# Nanobody design against a reverse transcriptase zinc-binding domain-containing protein

The target is a reverse transcriptase zinc-binding domain-containing protein from the PACMAD clade.

Target sequence: MWKSCCKSRIKFFFWLLLRDRINTRNLLRRKTRTLDFYNCELCAQDVEETLLHLFFECSFSQNCWHYLGIHRNLNLQPDAMLLQARENFQSRIFREILMVACWTLWCYRNRVIFDEAPTSFGAWKHLFLEEIMLVRPRAKPSVQSRLDLFFNSLL

Starting nanobody, numbered sequentially along the chain: QVQLQESGGGLVQPGGSLRLSCAASGFTPGSYRMSWVRQAPGEGREWVSSIYWKSGKTFYAKSVKGRFTIARDNVKNTLYLLMDSLKSDDTAVYYCAKLDREEYGLAYSWGQGTQVTVSS

Backbone model:
């Protein structure tokens, strides 16, 4: 994680995510904070916003992972699921893609909640592509080439 | 500092109406979401209605849709809840809440609450 060419903000976010320390509505409820609403706002499934739901099981998030070509066994716990997905994806840039995807899902979820953004796959895709291109100048030339191939495969 | 003060609660008969107010201060105007949340005796808090301050777009819990109306007054910086066709099930303390953004989470500012009692 810390050796990744992602921004420090994204690396720190992902470190918190792996520890279930992102303040999802479920985590805030477990910390005994009262909220006005607890369900995920990215989808119409009427399920609580847990870390597992928001990032992995939500129908919106599943469309995002499918678009990225990242296939996950949802019967696994998050750490095992991510290891399984890494082996299936078989690319040295998997970690960068994973961290940026989770970060942009979080940023987009915040736009829906705070900024009245519609739940739009195209809007998330634009955000992801912008953020993944910011990784490029921080990377070694061999990683840049892989990022370019990946980026072009998504256009 | 965000300050929220509810008022307008009281005793009303079934089928009656009330208007709740929430005077808001201590924050910069912008895009934010405000809500009414209620708590009946011995129960957890239940979301009632929300409004996006800038656009005026509204949302309602199924239990109050068609009976309650959320509104805001930009000049007075005041949130309202117009409650019609009140039922005994609507008896609760009603809280005003403002949703605040955190980089890695959500924060809520709460008022003190105003009591609504629906009984004959």
């Amino acid at each position: 994680m810390w050796k990744s060419c992602c921004k420090s903000r994204i690396k720190f976010f992902f470190w918190l995510l792996l520890r279930d320390r992102i303040n999802t509505r479920n985590l805030l409820r477990r910390k005994t904070r009262t909220l006005d609403f607890y369900n995920c706002e990215l989808c119409a499934q009427d399920v609580e916003e847990t870390l597992l739901h928001l990032f992995f099981e939500c129908s919106f998030s599943q469309n995002c992972w499918h678009y990225l070509g990242i296939h996950r066994n949802l019967n696994l716990q998050p750490d095992a699921m991510l290891l399984q997905a890494r082996e299936n994806f078989q690319s040295r840039i998997f970690r960068e893609i994973l961290m940026v995807a989770c970060w942009t899902l979080w940023c987009y979820r915040n736009r829906v909640i705070f900024d009245e953004a519609p739940t739009s796959f195209g809007a998330w895709k634009h955000l992801f592509l912008e953020e993944i291109m910011l990784v490029r100048p921080r990377a070694k030339p061999s990683v840049q080439s892989r990022l370019d191939l990946f980026f072009n495969s998504l256009l | 500092q965000v300050q929220l003060q509810e008022s307008g609660g009281g005793l009303v008969q079934p089928g009656g109406s009330l208007r709740l107010s929430c005077a808001a201060s201590g924050f910069t105007p912008g895009s934010y979401r405000m809500s009414w949340v209620r708590q009946a005796p011995g129960e957890g808090r239940e979301w009632v209605s929300s409004i996006y301050w800038k656009s005026g777009k509204t949302f309602y819990a199924k239990s109050v849709k068609g009976r309650f109306t959320i509104a805001r007054d930009n000049v007075k910086n005041t949130l309202y809840l117009l409650m019609d066709s009140l039922k005994s099930d609507d008896t609760a303390v009603y809280y005003c809440a403002k949703l605040d953004r955190e980089e890695y989470g959500l924060a809520y500012s709460w008022g003190q609450g105003t009591q609504v009692t629906v009984s004959s």

Every structure and every shift in binding described here is a computed prediction, not a measurement.

## The CDR3 loop

With Y108E, the mutant is predicted to bind less well than the template, the best design so far, which here is the starting nanobody. The change trades an aromatic ring in CDR3 for a negative charge. Neither design can be placed reliably on the target, so contacts cannot explain the loss.

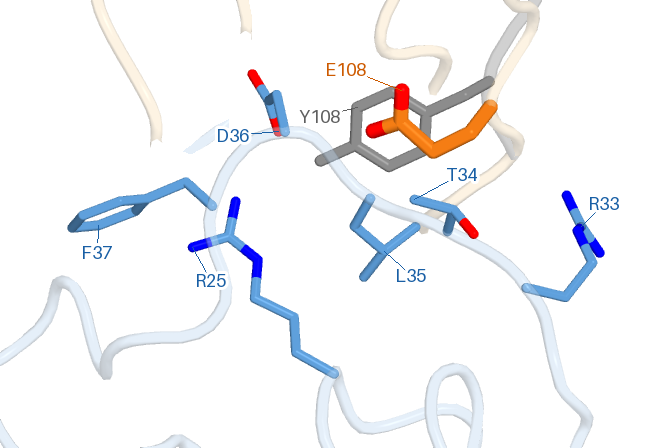
Y108E near target R25, L35 and D36, with the old side chain in gray, the new one in orange and target residues in blue. Only one of the repeated predictions is pictured each time, with dashes for its possible hydrogen bonds; the discussion ignores those that don't recur across predictions.

R101V likely makes the nanobody a looser binder than the template. A long, positive side chain becomes short, branched and nonpolar. The docking is again uncertain for both designs, leaving the cause open.

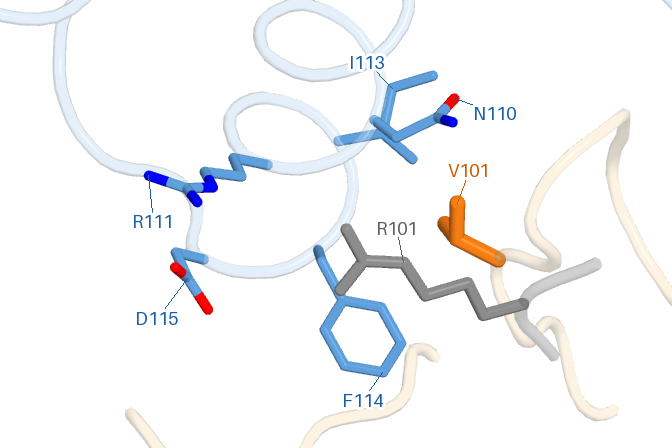
R101V with target N110, F114 and D115.

Given Y104F, the mutant is expected to surpass the template in binding, and it becomes the new template. A defined binding mode now appears: binder F104 lies against target F12, F13, L16 and W103, and its backbone hydrogen-bonds to the backbone of target N23. Phenylalanine is tyrosine without the hydroxyl, so this nonpolar patch probably welcomes the ring but penalizes a buried polar group.

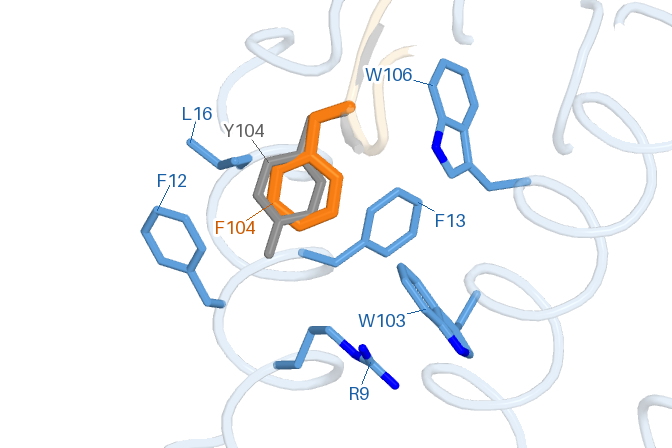
Y104F with target F12, F13, L16 and W103.

D100S+F104T is likely detrimental to binding. In the template, D100 only grazes target F114, while F104 occupies the nonpolar patch; the mutant has no dependable placement. Threonine seems too small and polar to stand in for the ring, although the effects of the two changes cannot be separated.

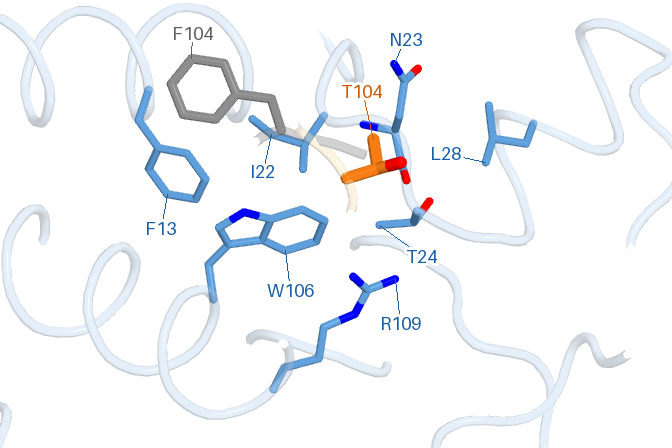
F104T with target F13, N23 and W106, the mutant superimposed on the earlier design's pose.

For binding to the target, R101P is predicted to be very harmful. Binder R101 rests on target F114 and forms a salt bridge with target D115, whereas the proline mutant finds no clear binding mode. Proline removes both reach and charge, and its constrained backbone may also distort CDR3.

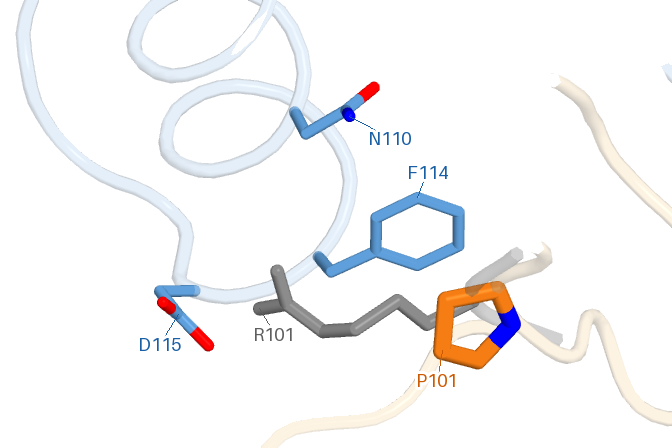
R101P with target N110, F114 and D115.

## CDR2 and CDR3 positions

With W53K+A107G, the mutant is predicted to outperform the template, and both changes are carried forward. Binder W53, in CDR2, has no lasting contact, but K53 hydrogen-bonds to the backbone of target F114 and, through its own backbone, to target E116. Binder position 107 makes no consistent contact as either alanine or glycine.

Nearby, the backbones of binder K54 and S55 gain hydrogen bonds to target E116, and binder R33 gains one to the backbone of target I113. Binder Y52 gives up its bonds to the backbones of target V112 and I113. This suggests that CDR2 settles more favorably around target E116, but neither change is tested alone, so the credit belongs to the pair.

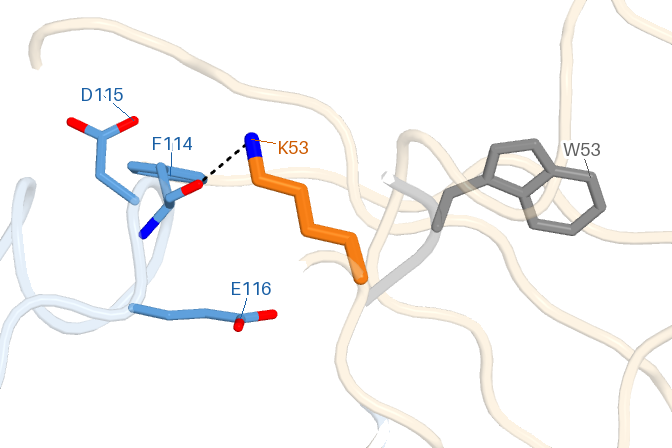
W53K with target F114, D115 and E116.

G107I likely makes the nanobody a far looser binder. Binder G107 has no persistent target partner, yet with isoleucine the complex can no longer be modelled with confidence. Lost side-chain contacts cannot account for this; a bulky, β-branched residue may prevent the loop shape that positions its neighbors.

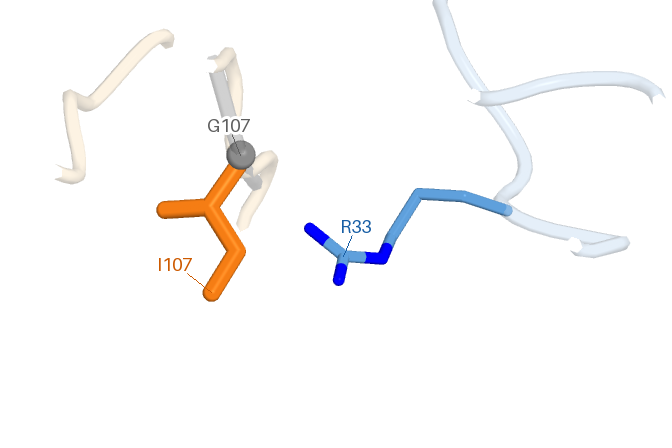
G107I with target R33.

Given D100K, the mutant is expected to roughly equal the template in binding, and the change is not kept. Either side chain only brushes target F114, which may be why reversing the charge is tolerated. The salt bridge from binder R101 to target D115 disappears, as does a hydrogen bond from the binder E103 backbone to target N110, so neither appears indispensable.

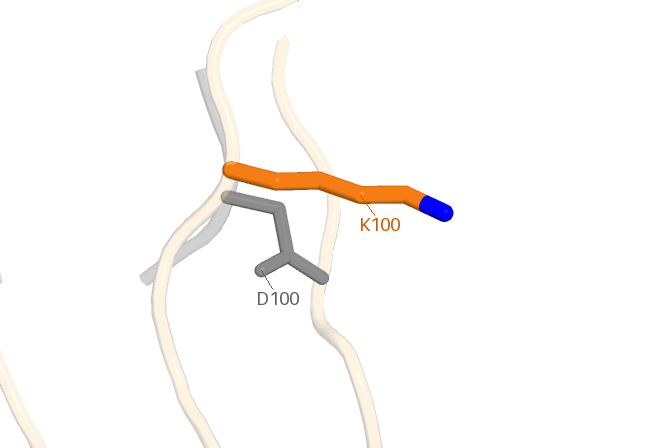
D100K, with no target residue near enough to be drawn.

Y52I is likely to be strongly detrimental to binding. Binder Y52 hydrogen-bonds to target E41 and leans on target E116, and isoleucine retains only the packing. The bond from the binder E103 backbone to target N110 also goes, and a new salt bridge between binder E102 and target R33 does not compensate. Tyrosine's long, flat shape and polar tip plausibly suit these acidic neighbors better than a short hydrocarbon does.

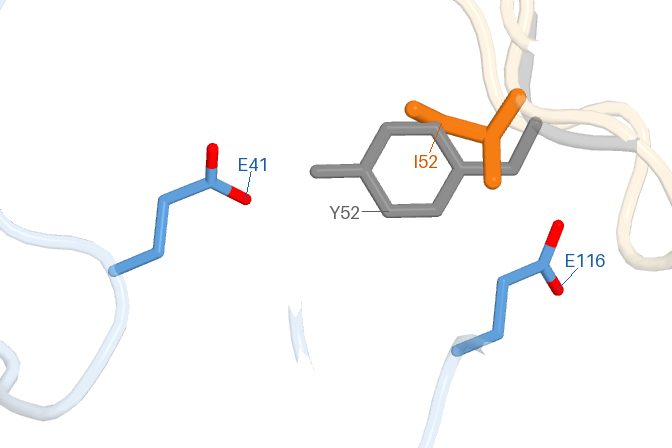
Y52I with target E41 and E116.

## CDR3 around target F114

For binding to the target, L106D is computed to be very harmful. Binder L106 nestles among target R25, L28 and F114, while the aspartate mutant has no reliable docking. An acid might seem a natural partner for target R25, but the site probably acts as a nonpolar pocket, where stripping water from a charge is costly.

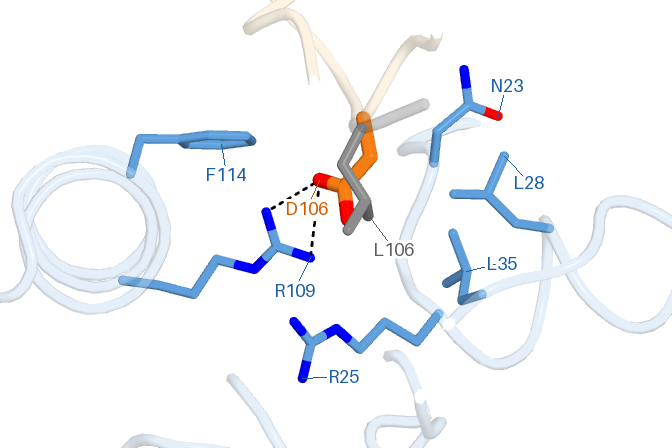
L106D with target R25, L28 and F114.

If L106W is made, the template is predicted to remain by far the better binder. Leucine's fit against target R25, L28 and F114 again gives way to an uncertain placement. Hydrophobicity alone is apparently not enough, and the large indole ring may simply not fit.

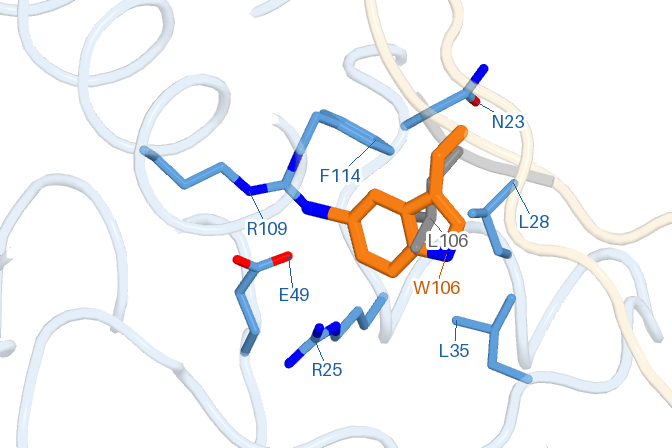
L106W with target R25, L28, L35 and F114.

R101L likely loosens binding relative to the template. Leucine keeps the contact with target F114 and adds target N110, but cannot pair with target D115. Binder S55 loses its hydrogen bonds to target E116, and binder R45 leaves target T34. In exchange, binder Y32 meets target F114, and binder R33 forms salt bridges with target D36 and E116. Since D100K loses the bridge to target D115 at no evident cost, this wider rearrangement may matter as much as the missing charge.

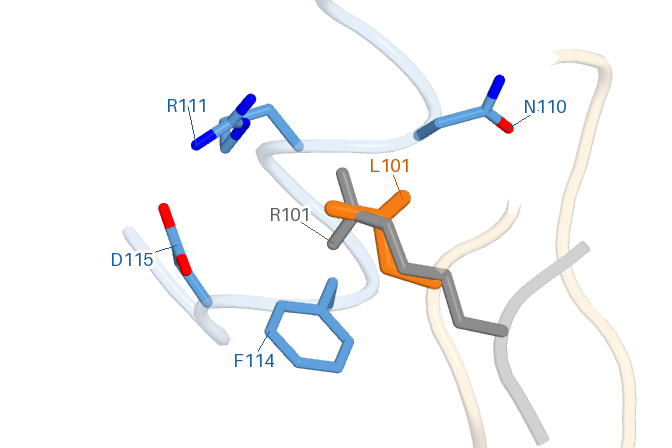
R101L with target N110, F114 and D115.

## CDR1 and the nonpolar residues of CDR3

Given R33F+F104L, the mutant is expected to fall far short of the template in binding. Binder R33, in CDR1, sits near the like charge of target R25, but it also forms a salt bridge with target E41 and hydrogen-bonds to the backbone of target I113. Binder F104 covers the patch around target F13 and W103. The mutant has no trustworthy placement, and the loss of the arginine's bonds, of the ring at 104, or of both could be responsible.

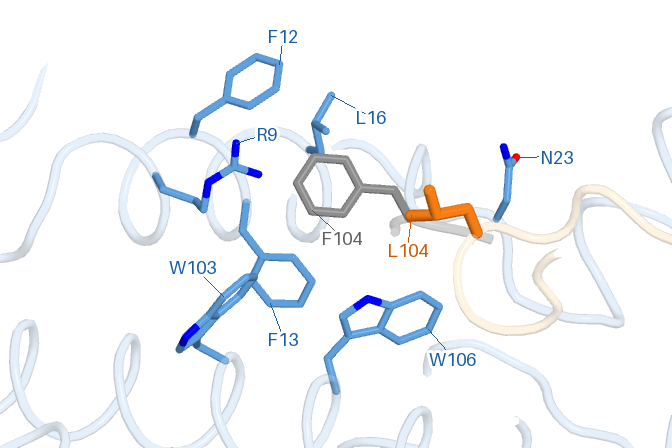
F104L with target F12, F13, L16 and W103, the mutant superimposed on the earlier design's pose.

Y108F is likely beneficial for binding, and it joins the template. The ring stays against target L35 and D36, although tyrosine's hydrogen bond to D36 is gone. Binder L99 gains contact with target I113, and the binder F104 backbone gains a hydrogen bond to target N23. The ring therefore seems to be the useful part, and dropping the hydroxyl may let CDR3 seat better.

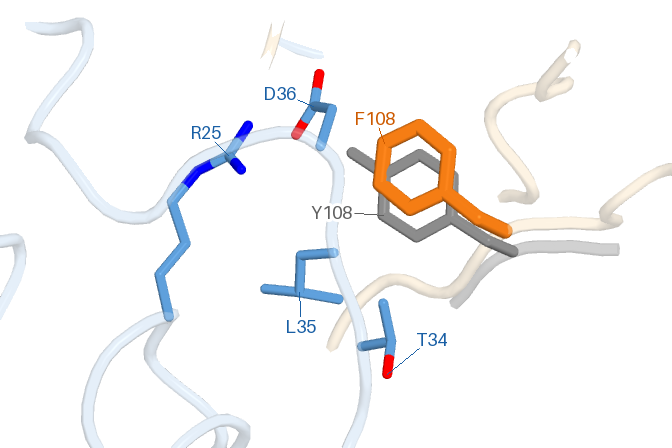
Y108F with target T34, L35 and D36.

For binding to the target, L106Y is predicted to do great harm. Tyrosine still touches target R25 and F114, hydrogen-bonds to R25 and reaches target L35 and R109, but it leaves target L28. Binder R33 and S35 gain interactions with target D36. Meanwhile, binder R33 and L99 lose hold of target I113, and binder F104 comes away from target W103. The larger ring probably makes its new contacts by pushing its neighbors out of better ones.

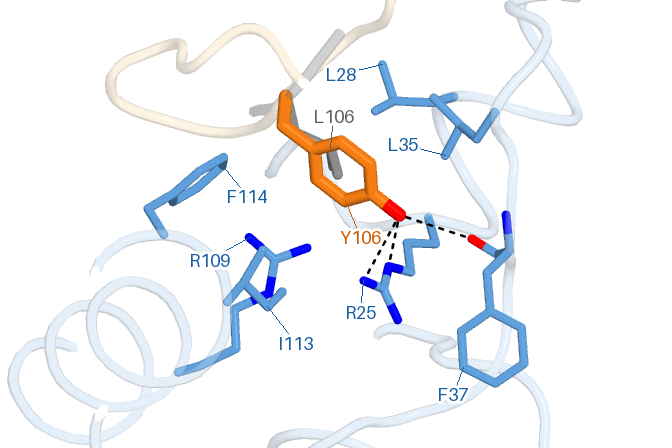
L106Y with target R25, L28, L35, R109 and F114.

If L99I+F108N is made, the template is expected to stay much the stronger binder. Binder L99 lies against target I113 and F114, and binder F108 against target L35 and D36; the mutant has no well-defined binding mode. Losing the ring at 108 would fit the result for Y108E, but altered branching at 99 could also contribute.

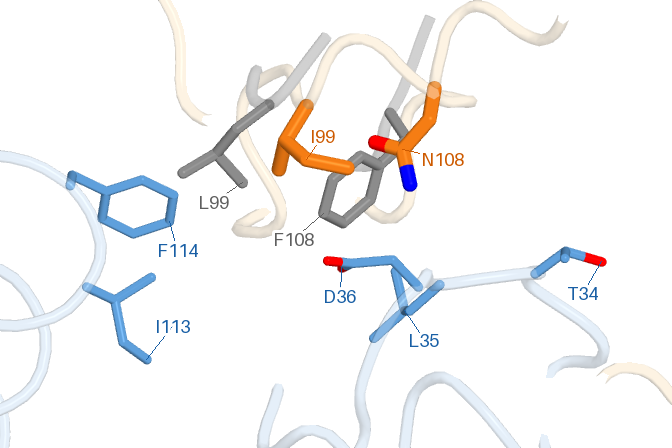
L99I+F108N with target L35, D36, I113 and F114.

## The whole interface

The best design carries W53K+Y104F+A107G+Y108F. It is predicted to bind far better than the starting nanobody, and its interface is modelled with moderate confidence.

Final sequence: QVQLQESGGGLVQPGGSLRLSCAASGFTPGSYRMSWVRQAPGEGREWVSSIYKKSGKTFYAKSVKGRFTIARDNVKNTLYLLMDSLKSDDTAVYYCAKLDREEFGLGFSWGQGTQVTVSS

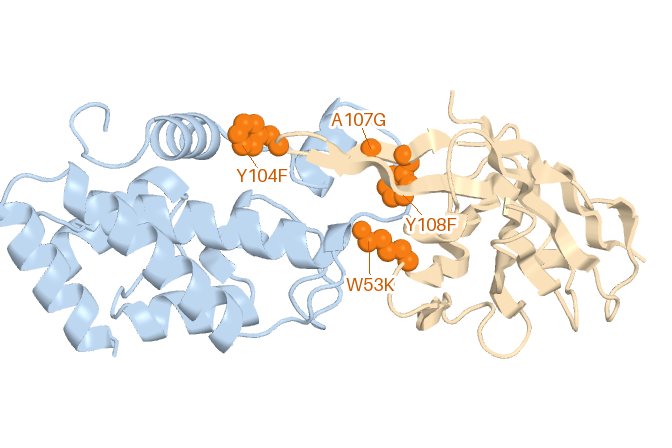
The final complex, with the target in pale blue, the binder in pale orange and the side chains that differ from the start as orange spheres.

The predictions favor a closely fitted, nonpolar CDR3. Phenylalanine is preferred to tyrosine both at binder position 104, against target F13 and W103, and at 108, against target L35 and D36. Position 106 calls for leucine among target R25, L28 and F114. Binder L99 covers target I113 and F114, though it is never changed alone, while framework residues V37, R45, W47 and W110 lie along the target loop from T34 to F37.

Around this core, the predictions favor polar partners. Arginine at binder position 101 pairs with target D115, and binder R33 with target E41. The backbone of binder residues 53 to 55 holds target E116, an arrangement that arrives with K53 and G107 together. Tyrosine is preferred to isoleucine at 52, although the final model shows only its packing against target E116.

The changes to avoid are an acid or a large ring at binder position 106, isoleucine at 107, and valine, leucine or proline at 101. Every mutant that gives up the ring at 104 or 108 is also predicted to bind less well, though most of them carry a second change.